Recognition of a DUF2255 family protein by a helical minibinder

A surface that mixes aromatic rings, exposed backbone and charges of both signs poses a problem for any partner, which must cover the nonpolar patches while compensating the polar groups it takes out of water. The target here, a DUF2255 family protein from Actinomycetes, presented such a surface to an 87-residue minibinder. All structures and binding effects described, however plausible, were computed rather than measured.

Target sequence: MTPEELTLVCAAEELEIAARRWTPIWVVCVGAHPYVRSWYRRDTGWFAHVLKAGRAAVRVPGLQIDVTVEDIGALPAGLRSDIDAAYRTKYGRYGAGGVGPMVTDAAAATTLRLS

Starting binder: PTKEETATTLQQDINFLKELKRRLAYYKDDKENKDQDKEFTKKIDKYLKLLKKALANPDKDPKKIAKLKQEVAAELQEIFLWLDDVR

Predicted starting complex, target first:
Amino acid sequence: MTPEELTLVCAAEELEIAARRWTPIWVVCVGAHPYVRSWYRRDTGWFAHVLKAGRAAVRVPGLQIDVTVEDIGALPAGLRSDIDAAYRTKYGRYGAGGVGPMVTDAAAATTLRLS
Amino acid sequence: PTKEETATTLQQDINFLKELKRRLAYYKDDKENKDQDKEFTKKIDKYLKLLKKALANPDKDPKKIAKLKQEVAAELQEIFLWLDDVR
Repeated sequence: MTPEELTLVCAAEELEIAARRWTPIWVVCVGAHPYVRSWYRRDTGWFAHVLKAGRAAVRVPGLQIDVTVEDIGALPAGLRSDIDAAYRTKYGRYGAGGVGPMVTDAAAATTLRLS
Repeated sequence: PTKEETATTLQQDINFLKELKRRLAYYKDDKENKDQDKEFTKKIDKYLKLLKKALANPDKDPKKIAKLKQEVAAELQEIFLWLDDVR
């Protein structure tokens, strides 16, 4: 992923990931990497699909690219804290009902790094 | 809770229901899921109307607002879990 591509991905409200269908998901960036989560399930449609493939097409306004998908469900505590904070900052306007499920231990176990 | 706190949480529920409605639109033509998608969309529209009315007068009837928030929380969880299953 080029720096220009990373900038577009990180600026987008959400990312669409191609699994069985183009699926809109939240995306946050920490350092040089975008991160995505399923809420708490690893065996659901889009998550299981892209994890098995190890790759996925993603799109945001102005960009469609292929990315490598890495399962980092056993996150180091510092990175987990940074990713959780990024979700709260980017999506906090949805309140505890919206962002809360994304920052639980279960949700953190569904963290994928895109590159 | 203060009038301001009540208005903030009502607006947050409105924001999230609008987002869930937008996500449901991805399944409106999905043969297996379109009926459930339509039912959830109708429930969201109902609660958006009620939440917007409550937001106009956030301190008028605190007991009624608390009950509405409980109903909305239950519906959000149901829709949330369903979306997680189908996407």

The binder met the target mainly through its first and third helices. Each variant was compared with the parent sequence, meaning the best design up to that point, and every substitution was made in the binder.

1. The substitution R to K at position 87 altered the binder's last residue, whose backbone was hydrogen-bonded to that of target W46. It was predicted to spare affinity, and the parent sequence stood. The lysine made a backbone hydrogen bond with target R21 instead, so one terminal contact may have compensated for another.

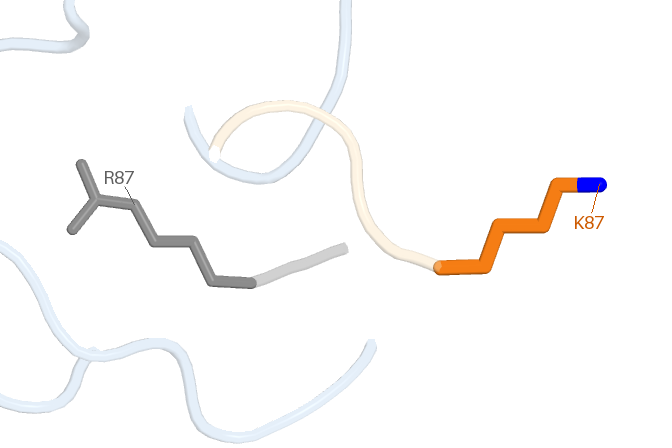
R to K at position 87, with the old binder laid onto the new pose, the old side chain gray and the new orange; target residues, blue in close-ups, were too distant to be drawn here. Throughout, dashed lines are the polar contacts of just the one model drawn; the text counts only contacts that most of the models share.

2. E to V at position 19 replaced a first-helix carboxylate that lay against target Y94 and close to the like charge of target E14. The prediction classed this variant as strongly affinity-enhancing, and it became the parent sequence. Valine kept the contact with Y94, while binder Y26 and R87 gained hydrogen bonds to target R21 and P24, respectively. The likely benefit was relief of charge repulsion, together with a nonpolar neighbor for the aromatic ring.

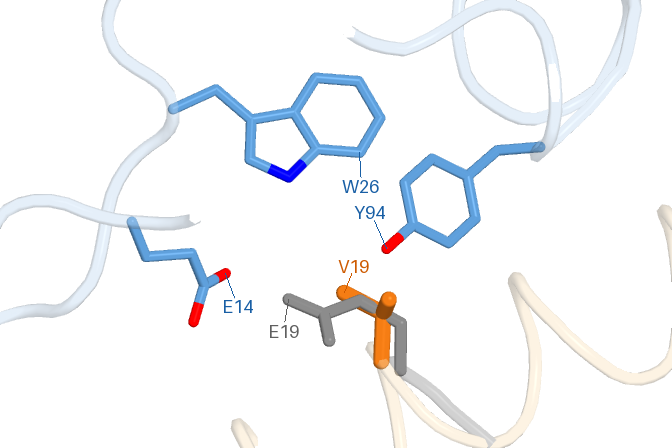
E to V at position 19, with target E14, W26 and Y94.

3. R to N at position 22 was combined with L to I at position 81. The arginine had formed a salt bridge with target E14, and the leucine, on the third helix, had rested on target Y40. In a word, predicted binding was worse, and neither substitution was kept. Binder N22 found no steady partner, whereas I81 touched target W39 and Y40. The lost salt bridge was a plausible cause, though neither change was tested alone.

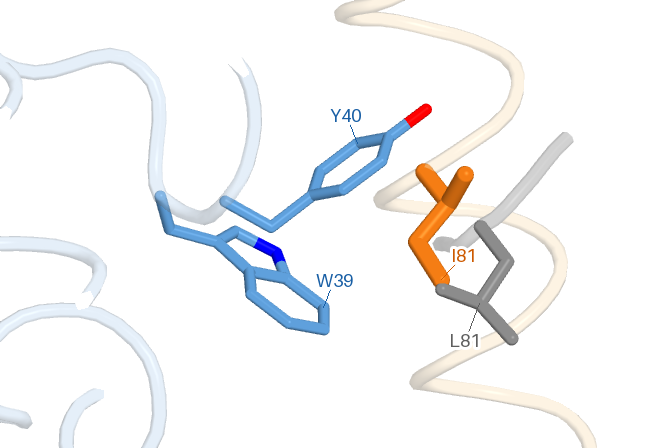
L to I at position 81, with target W39 and Y40.

4. R to W at position 23 removed another first-helix salt bridge to target E14. Under this substitution, computed affinity moved upward, and the variant became the parent sequence. The tryptophan hydrogen-bonded to E14 and lay against it and target P24, W26 and W39. An indole probably suited this spot because it offered both a hydrogen-bond donor and a broad nonpolar face.

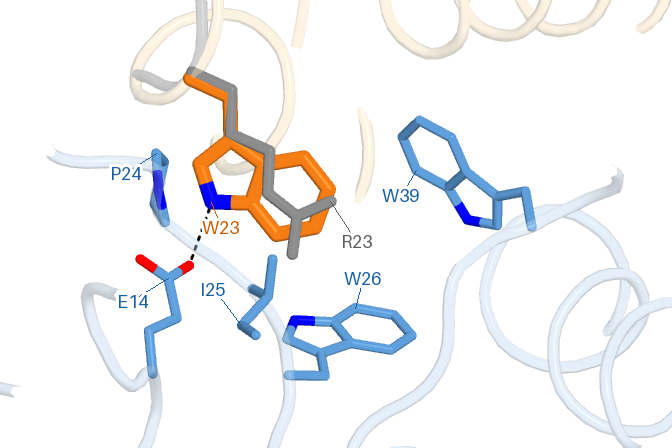
R to W at position 23, with target E14, P24, W26 and W39.

5. D to H at position 84 changed a third-helix residue that sat against target W39 and Y40. It was predicted to compromise affinity severely and was discarded. The histidine met target I25 and W46 instead, the binder shifted, and binder W23 lost contact with target W39. The ring appeared too bulky for the space the aspartate had occupied.

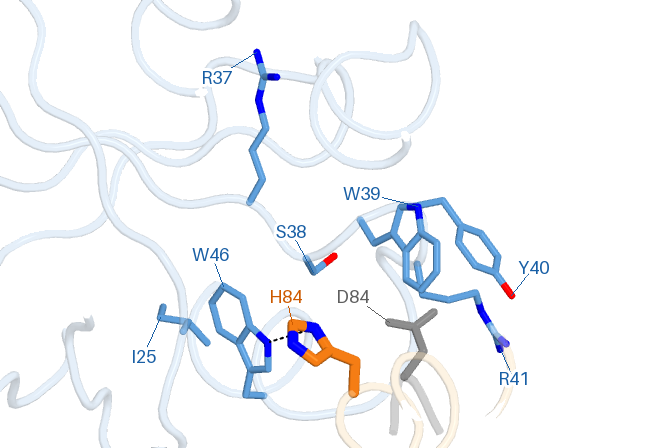
D to H at position 84, with target I25, W39, Y40 and W46.

6. D to W at position 84 replaced the same aspartate beside target W39 and Y40. Its computed classification was strongly affinity-reducing, and the parent sequence was retained. The tryptophan reached target I25, S38, W46 and M102 and hydrogen-bonded to the target backbone, but the pose again shifted and binder W23 parted from target W39. The new contacts seemingly could not repay the disturbance to the existing fit.

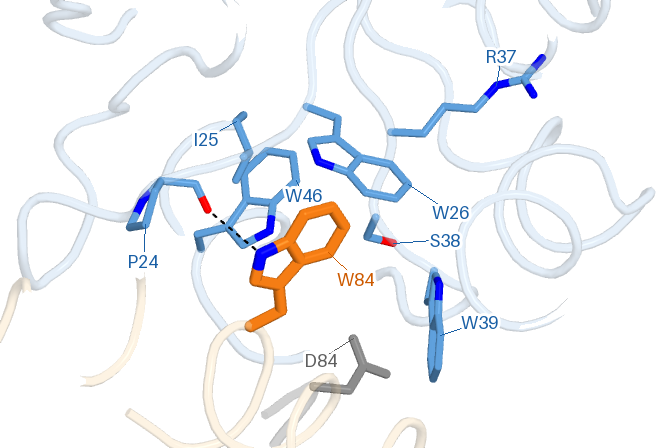
D to W at position 84, with target P24, I25, S38 and W46.

7. Q to N at position 12 shortened a first-helix amide that lay along target R93, Y94 and G95. The predicted effect was, in a word, neutral, and glutamine stayed. Asparagine touched the same residues, suggesting that the extra methylene mattered little.

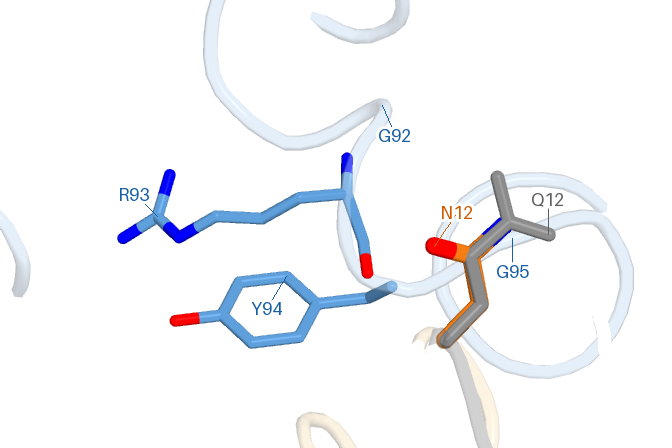
Q to N at position 12, with target R93, Y94 and G95.

8. R to M at position 87 replaced a residue that touched target T23 and W39 and hydrogen-bonded to the backbones of target P24 and W46. Modelled affinity hardly moved, and the variant was not adopted. Methionine traded the hydrogen bond to P24 for simple packing and kept the other contacts, so the positive charge seemed dispensable.

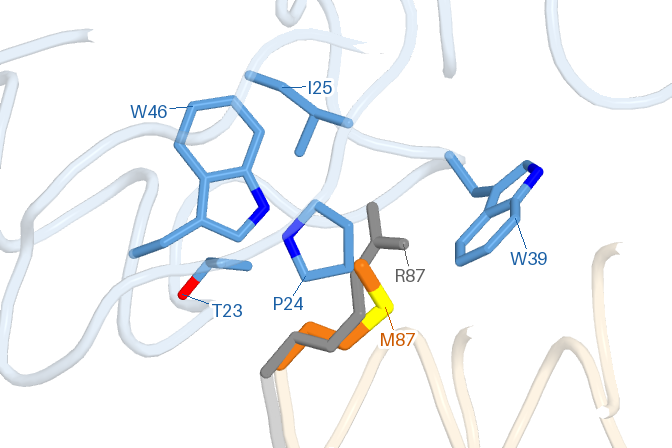
R to M at position 87, with target T23, P24, W39 and W46.

9. F to G at position 16 accompanied D to A at position 30. The first-helix phenylalanine had nestled among target W26, Y94, G97 and G98, while the loop aspartate had only grazed target R21. The pair was predicted to compromise affinity greatly and was dropped. Binder G16 retained only a glancing contact with Y94, and A30 still grazed R21. Loss of the ring, compounded by glycine's low helix propensity, was the likelier cause, although the substitutions were not separated.

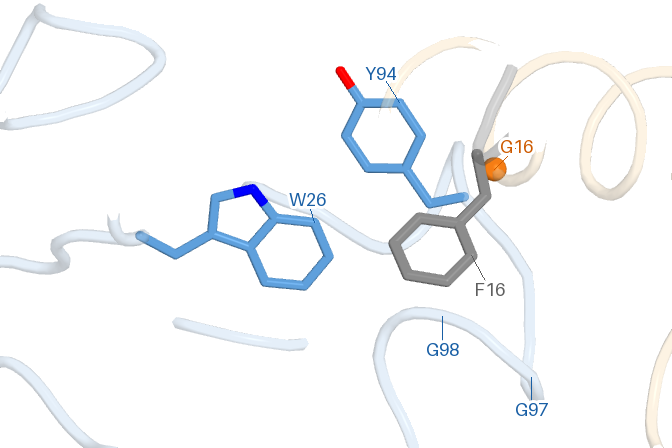
F to G at position 16, with target W26, Y94, G97 and G98.

10. F to P at position 16 and R to L at position 87 replaced that same ring and the arginine beside target T23 and W39. The variant was classed as affinity-reducing in the prediction and was set aside. Binder P16 touched target Y94 and G98 but not W26 or G97, while L87 kept most of the terminal contacts. Since position 87 had tolerated other changes, suspicion fell on proline, which covered less surface and could distort a helix.

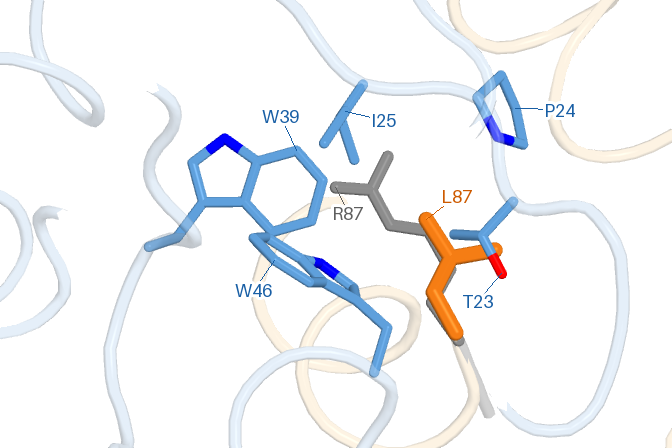
R to L at position 87, with target T23, W39 and W46.

11. P to S at position 1, which had no steady target contact, was paired with W to R at position 23, whose indole had spanned target E14, P24, W26 and W39. Expected binding was, in a word, worse, and the parent sequence stood. Serine likewise found no partner, and arginine made only its salt bridge to E14. This mirrored variant 4 and implied that the ion pair was worth less than the indole's contacts.

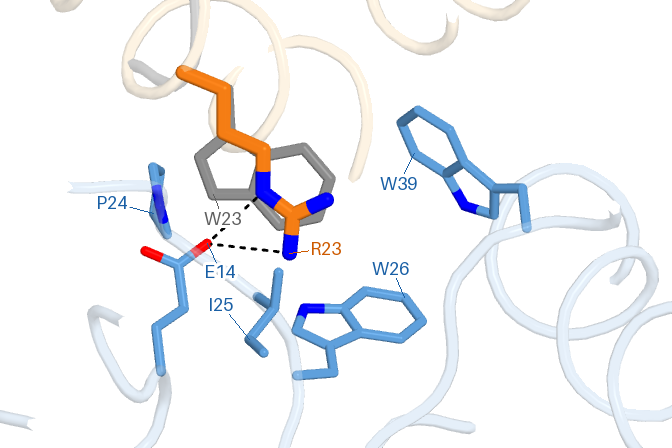
W to R at position 23, with target E14, P24, W26 and W39.

12. D to Q at position 85 neutralized a third-helix residue that only brushed target R20 and R41. Predicted affinity stayed about level, and aspartate was retained. Glutamine made no lasting contact with the target, consistent with a peripheral position.

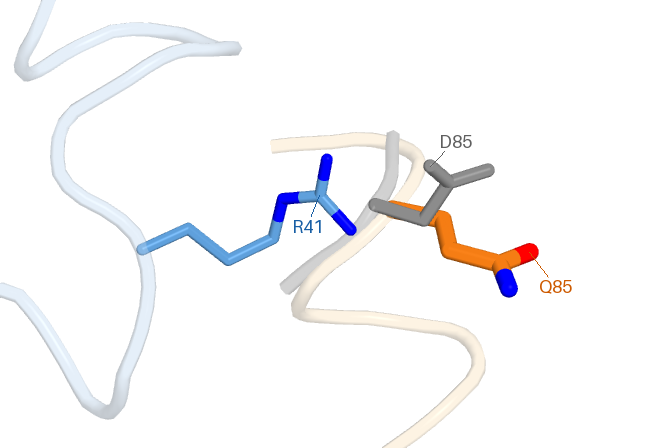
D to Q at position 85, with target R41.

13. D to W at position 84 was joined by R to I at position 87. Both old residues had touched target W39, the aspartate also meeting target Y40 and the arginine target T23, P24 and W46. Together the substitutions severely compromised computed affinity and were rejected. Binder W84 lay against target S38, W39 and Y40, and I87 against T23 and W46, but binder W23 and L83 both lost hold of W39. Variant 6 suggested that the tryptophan was enough to explain the loss.

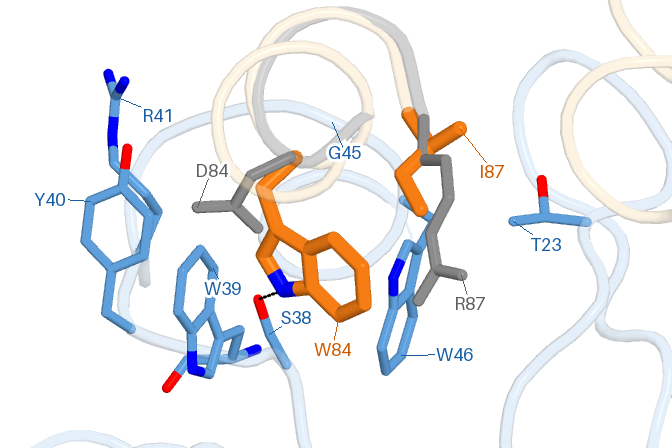
R to I at position 87 and D to W at position 84, with target T23, S38, W39, Y40 and W46.

14. Y to F at position 27 removed the hydroxyl from a first-helix ring resting on target R21. The predicted classification was affinity-neutral, leaving the parent sequence unchanged. Phenylalanine made the same contact, which apparently did not need the hydroxyl.

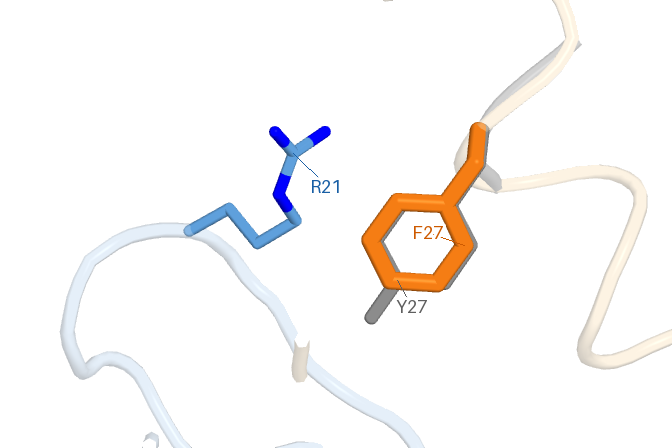
Y to F at position 27, with target R21.

15. F to I at position 80 replaced a third-helix ring that touched target W39 and P101. In a word, modelled binding was better, and this became the parent sequence. Isoleucine met target W39 and Y40, binder L81 regained Y40, and binder D84 gained hydrogen bonds to the backbone of target Y40 and R41. The smaller side chain may have let the helix settle closer to this loop.

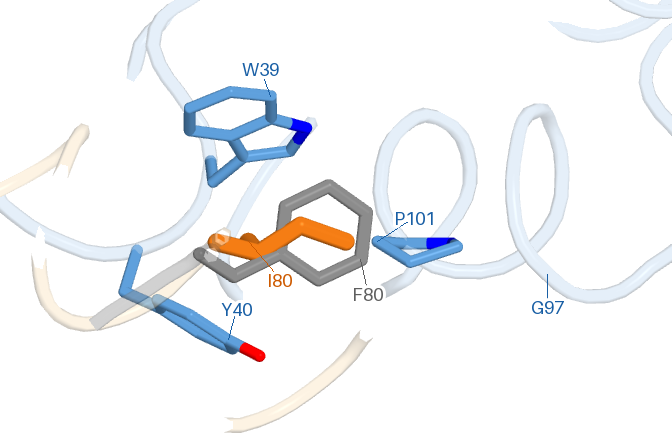
F to I at position 80, with target W39, Y40 and P101.

16. F to R at position 16 came with R to M at position 87, replacing the ring among target W26, Y94, G97 and G98 and the arginine beside target T23 and W39. Predicted affinity moved sharply downward, and neither was kept. Binder R16 hydrogen-bonded to the backbone of G97 but lost W26, while M87 still touched T23 and W39. Methionine alone had been neutral in variant 8, so the probable fault was a charge placed in a largely nonpolar niche.

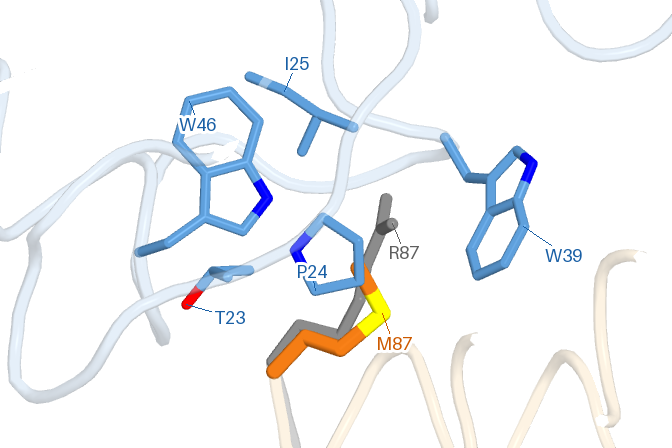
R to M at position 87, with target T23, P24, W39 and W46.

17. Y to K at position 26 changed a first-helix residue that hydrogen-bonded to target E16, leaned on target P24 and made a backbone hydrogen bond with target R21. The substitution spared expected affinity but was not carried forward. Lysine formed a salt bridge with E16 and preserved the other two contacts, apparently an even exchange.

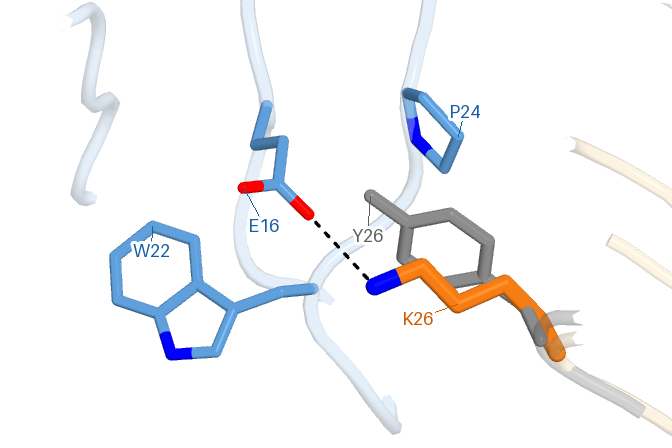
Y to K at position 26, with target E16, W22 and P24.

18. W to T at position 23 put a small hydroxyl-bearing residue in place of the indole against target E14, P24, W26 and W39. The computed classification was affinity-reducing, and tryptophan stayed. Threonine scarcely reached E14 and P24, and was presumably too short to engage the target's aromatic rings.

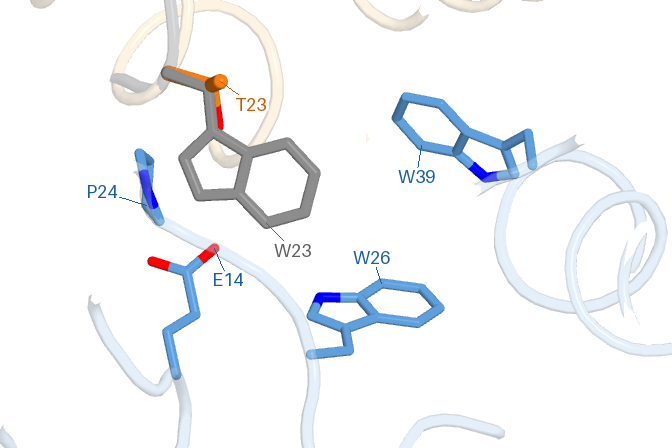
W to T at position 23, with target E14, P24, W26 and W39.

19. Y to L at position 27 was combined with I to T at position 80. The tyrosine had rested on target R21, and the isoleucine on target W39 and Y40. The prediction was, in a word, better, and both substitutions were kept. Each new residue preserved those contacts, and threonine added a hydrogen bond to Y40. Binder D84 also gained hydrogen bonds with target S38 and T44. This richer polar network may have explained the gain, but neither substitution could be credited alone.

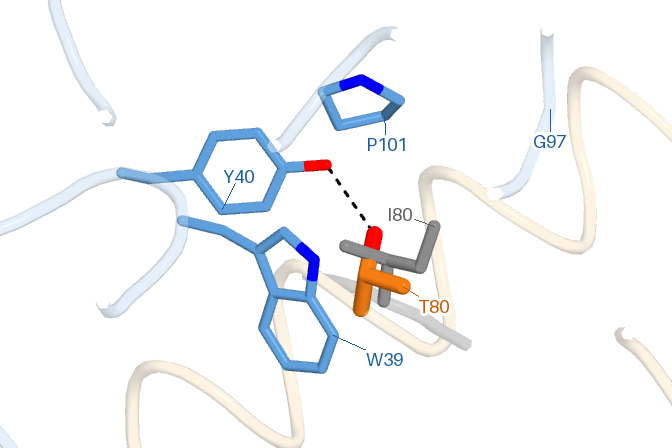
I to T at position 80, with target W39, Y40, G97 and P101.

Variant 19 was the best design overall, with predicted binding far better than that of the starting binder. It carried E to V at position 19, R to W at position 23, Y to L at position 27 and F to T at position 80.

Final binder: PTKEETATTLQQDINFLKVLKRWLAYLKDDKENKDQDKEFTKKIDKYLKLLKKALANPDKDPKKIAKLKQEVAAELQEITLWLDDVR

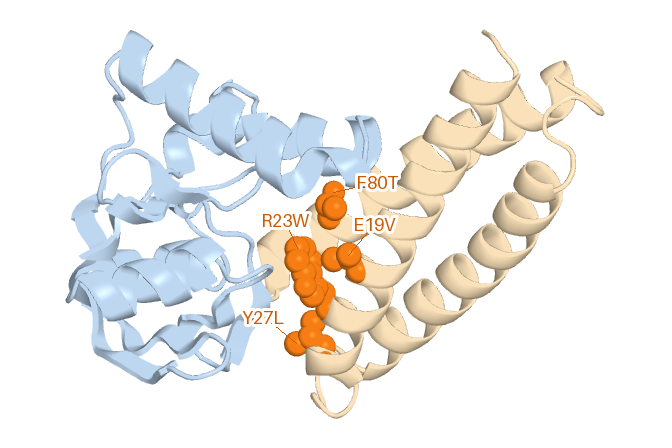
The whole final complex, with the target pale blue, the binder pale orange and the side chains that differ from the start as orange spheres.

On the binder's first helix, the predictions favored a nonpolar stripe: phenylalanine at position 16 against target W26, Y94, G97 and G98, valine at 19 beside target Y94, and tryptophan at 23 joining target E14 to the nearby rings. Polar residues flanked it, with an amide at 12, arginine at 22 for target E14, and tyrosine or lysine at 26 for target E16. Position 27 met target R21 with either a ring or a leucine.

On the third helix, they favored a compact, branched residue at position 80 against target W39 and Y40, and a small aspartate at 84 to hydrogen-bond with that loop. Charge appeared optional at 85 and 87. The predictions argued against an acid at 19, arginine or threonine at 23 and bulky rings at 84. On the evidence of paired substitutions only, they also disfavored glycine, proline or arginine at 16 and, less certainly, loss of the salt bridge at 22.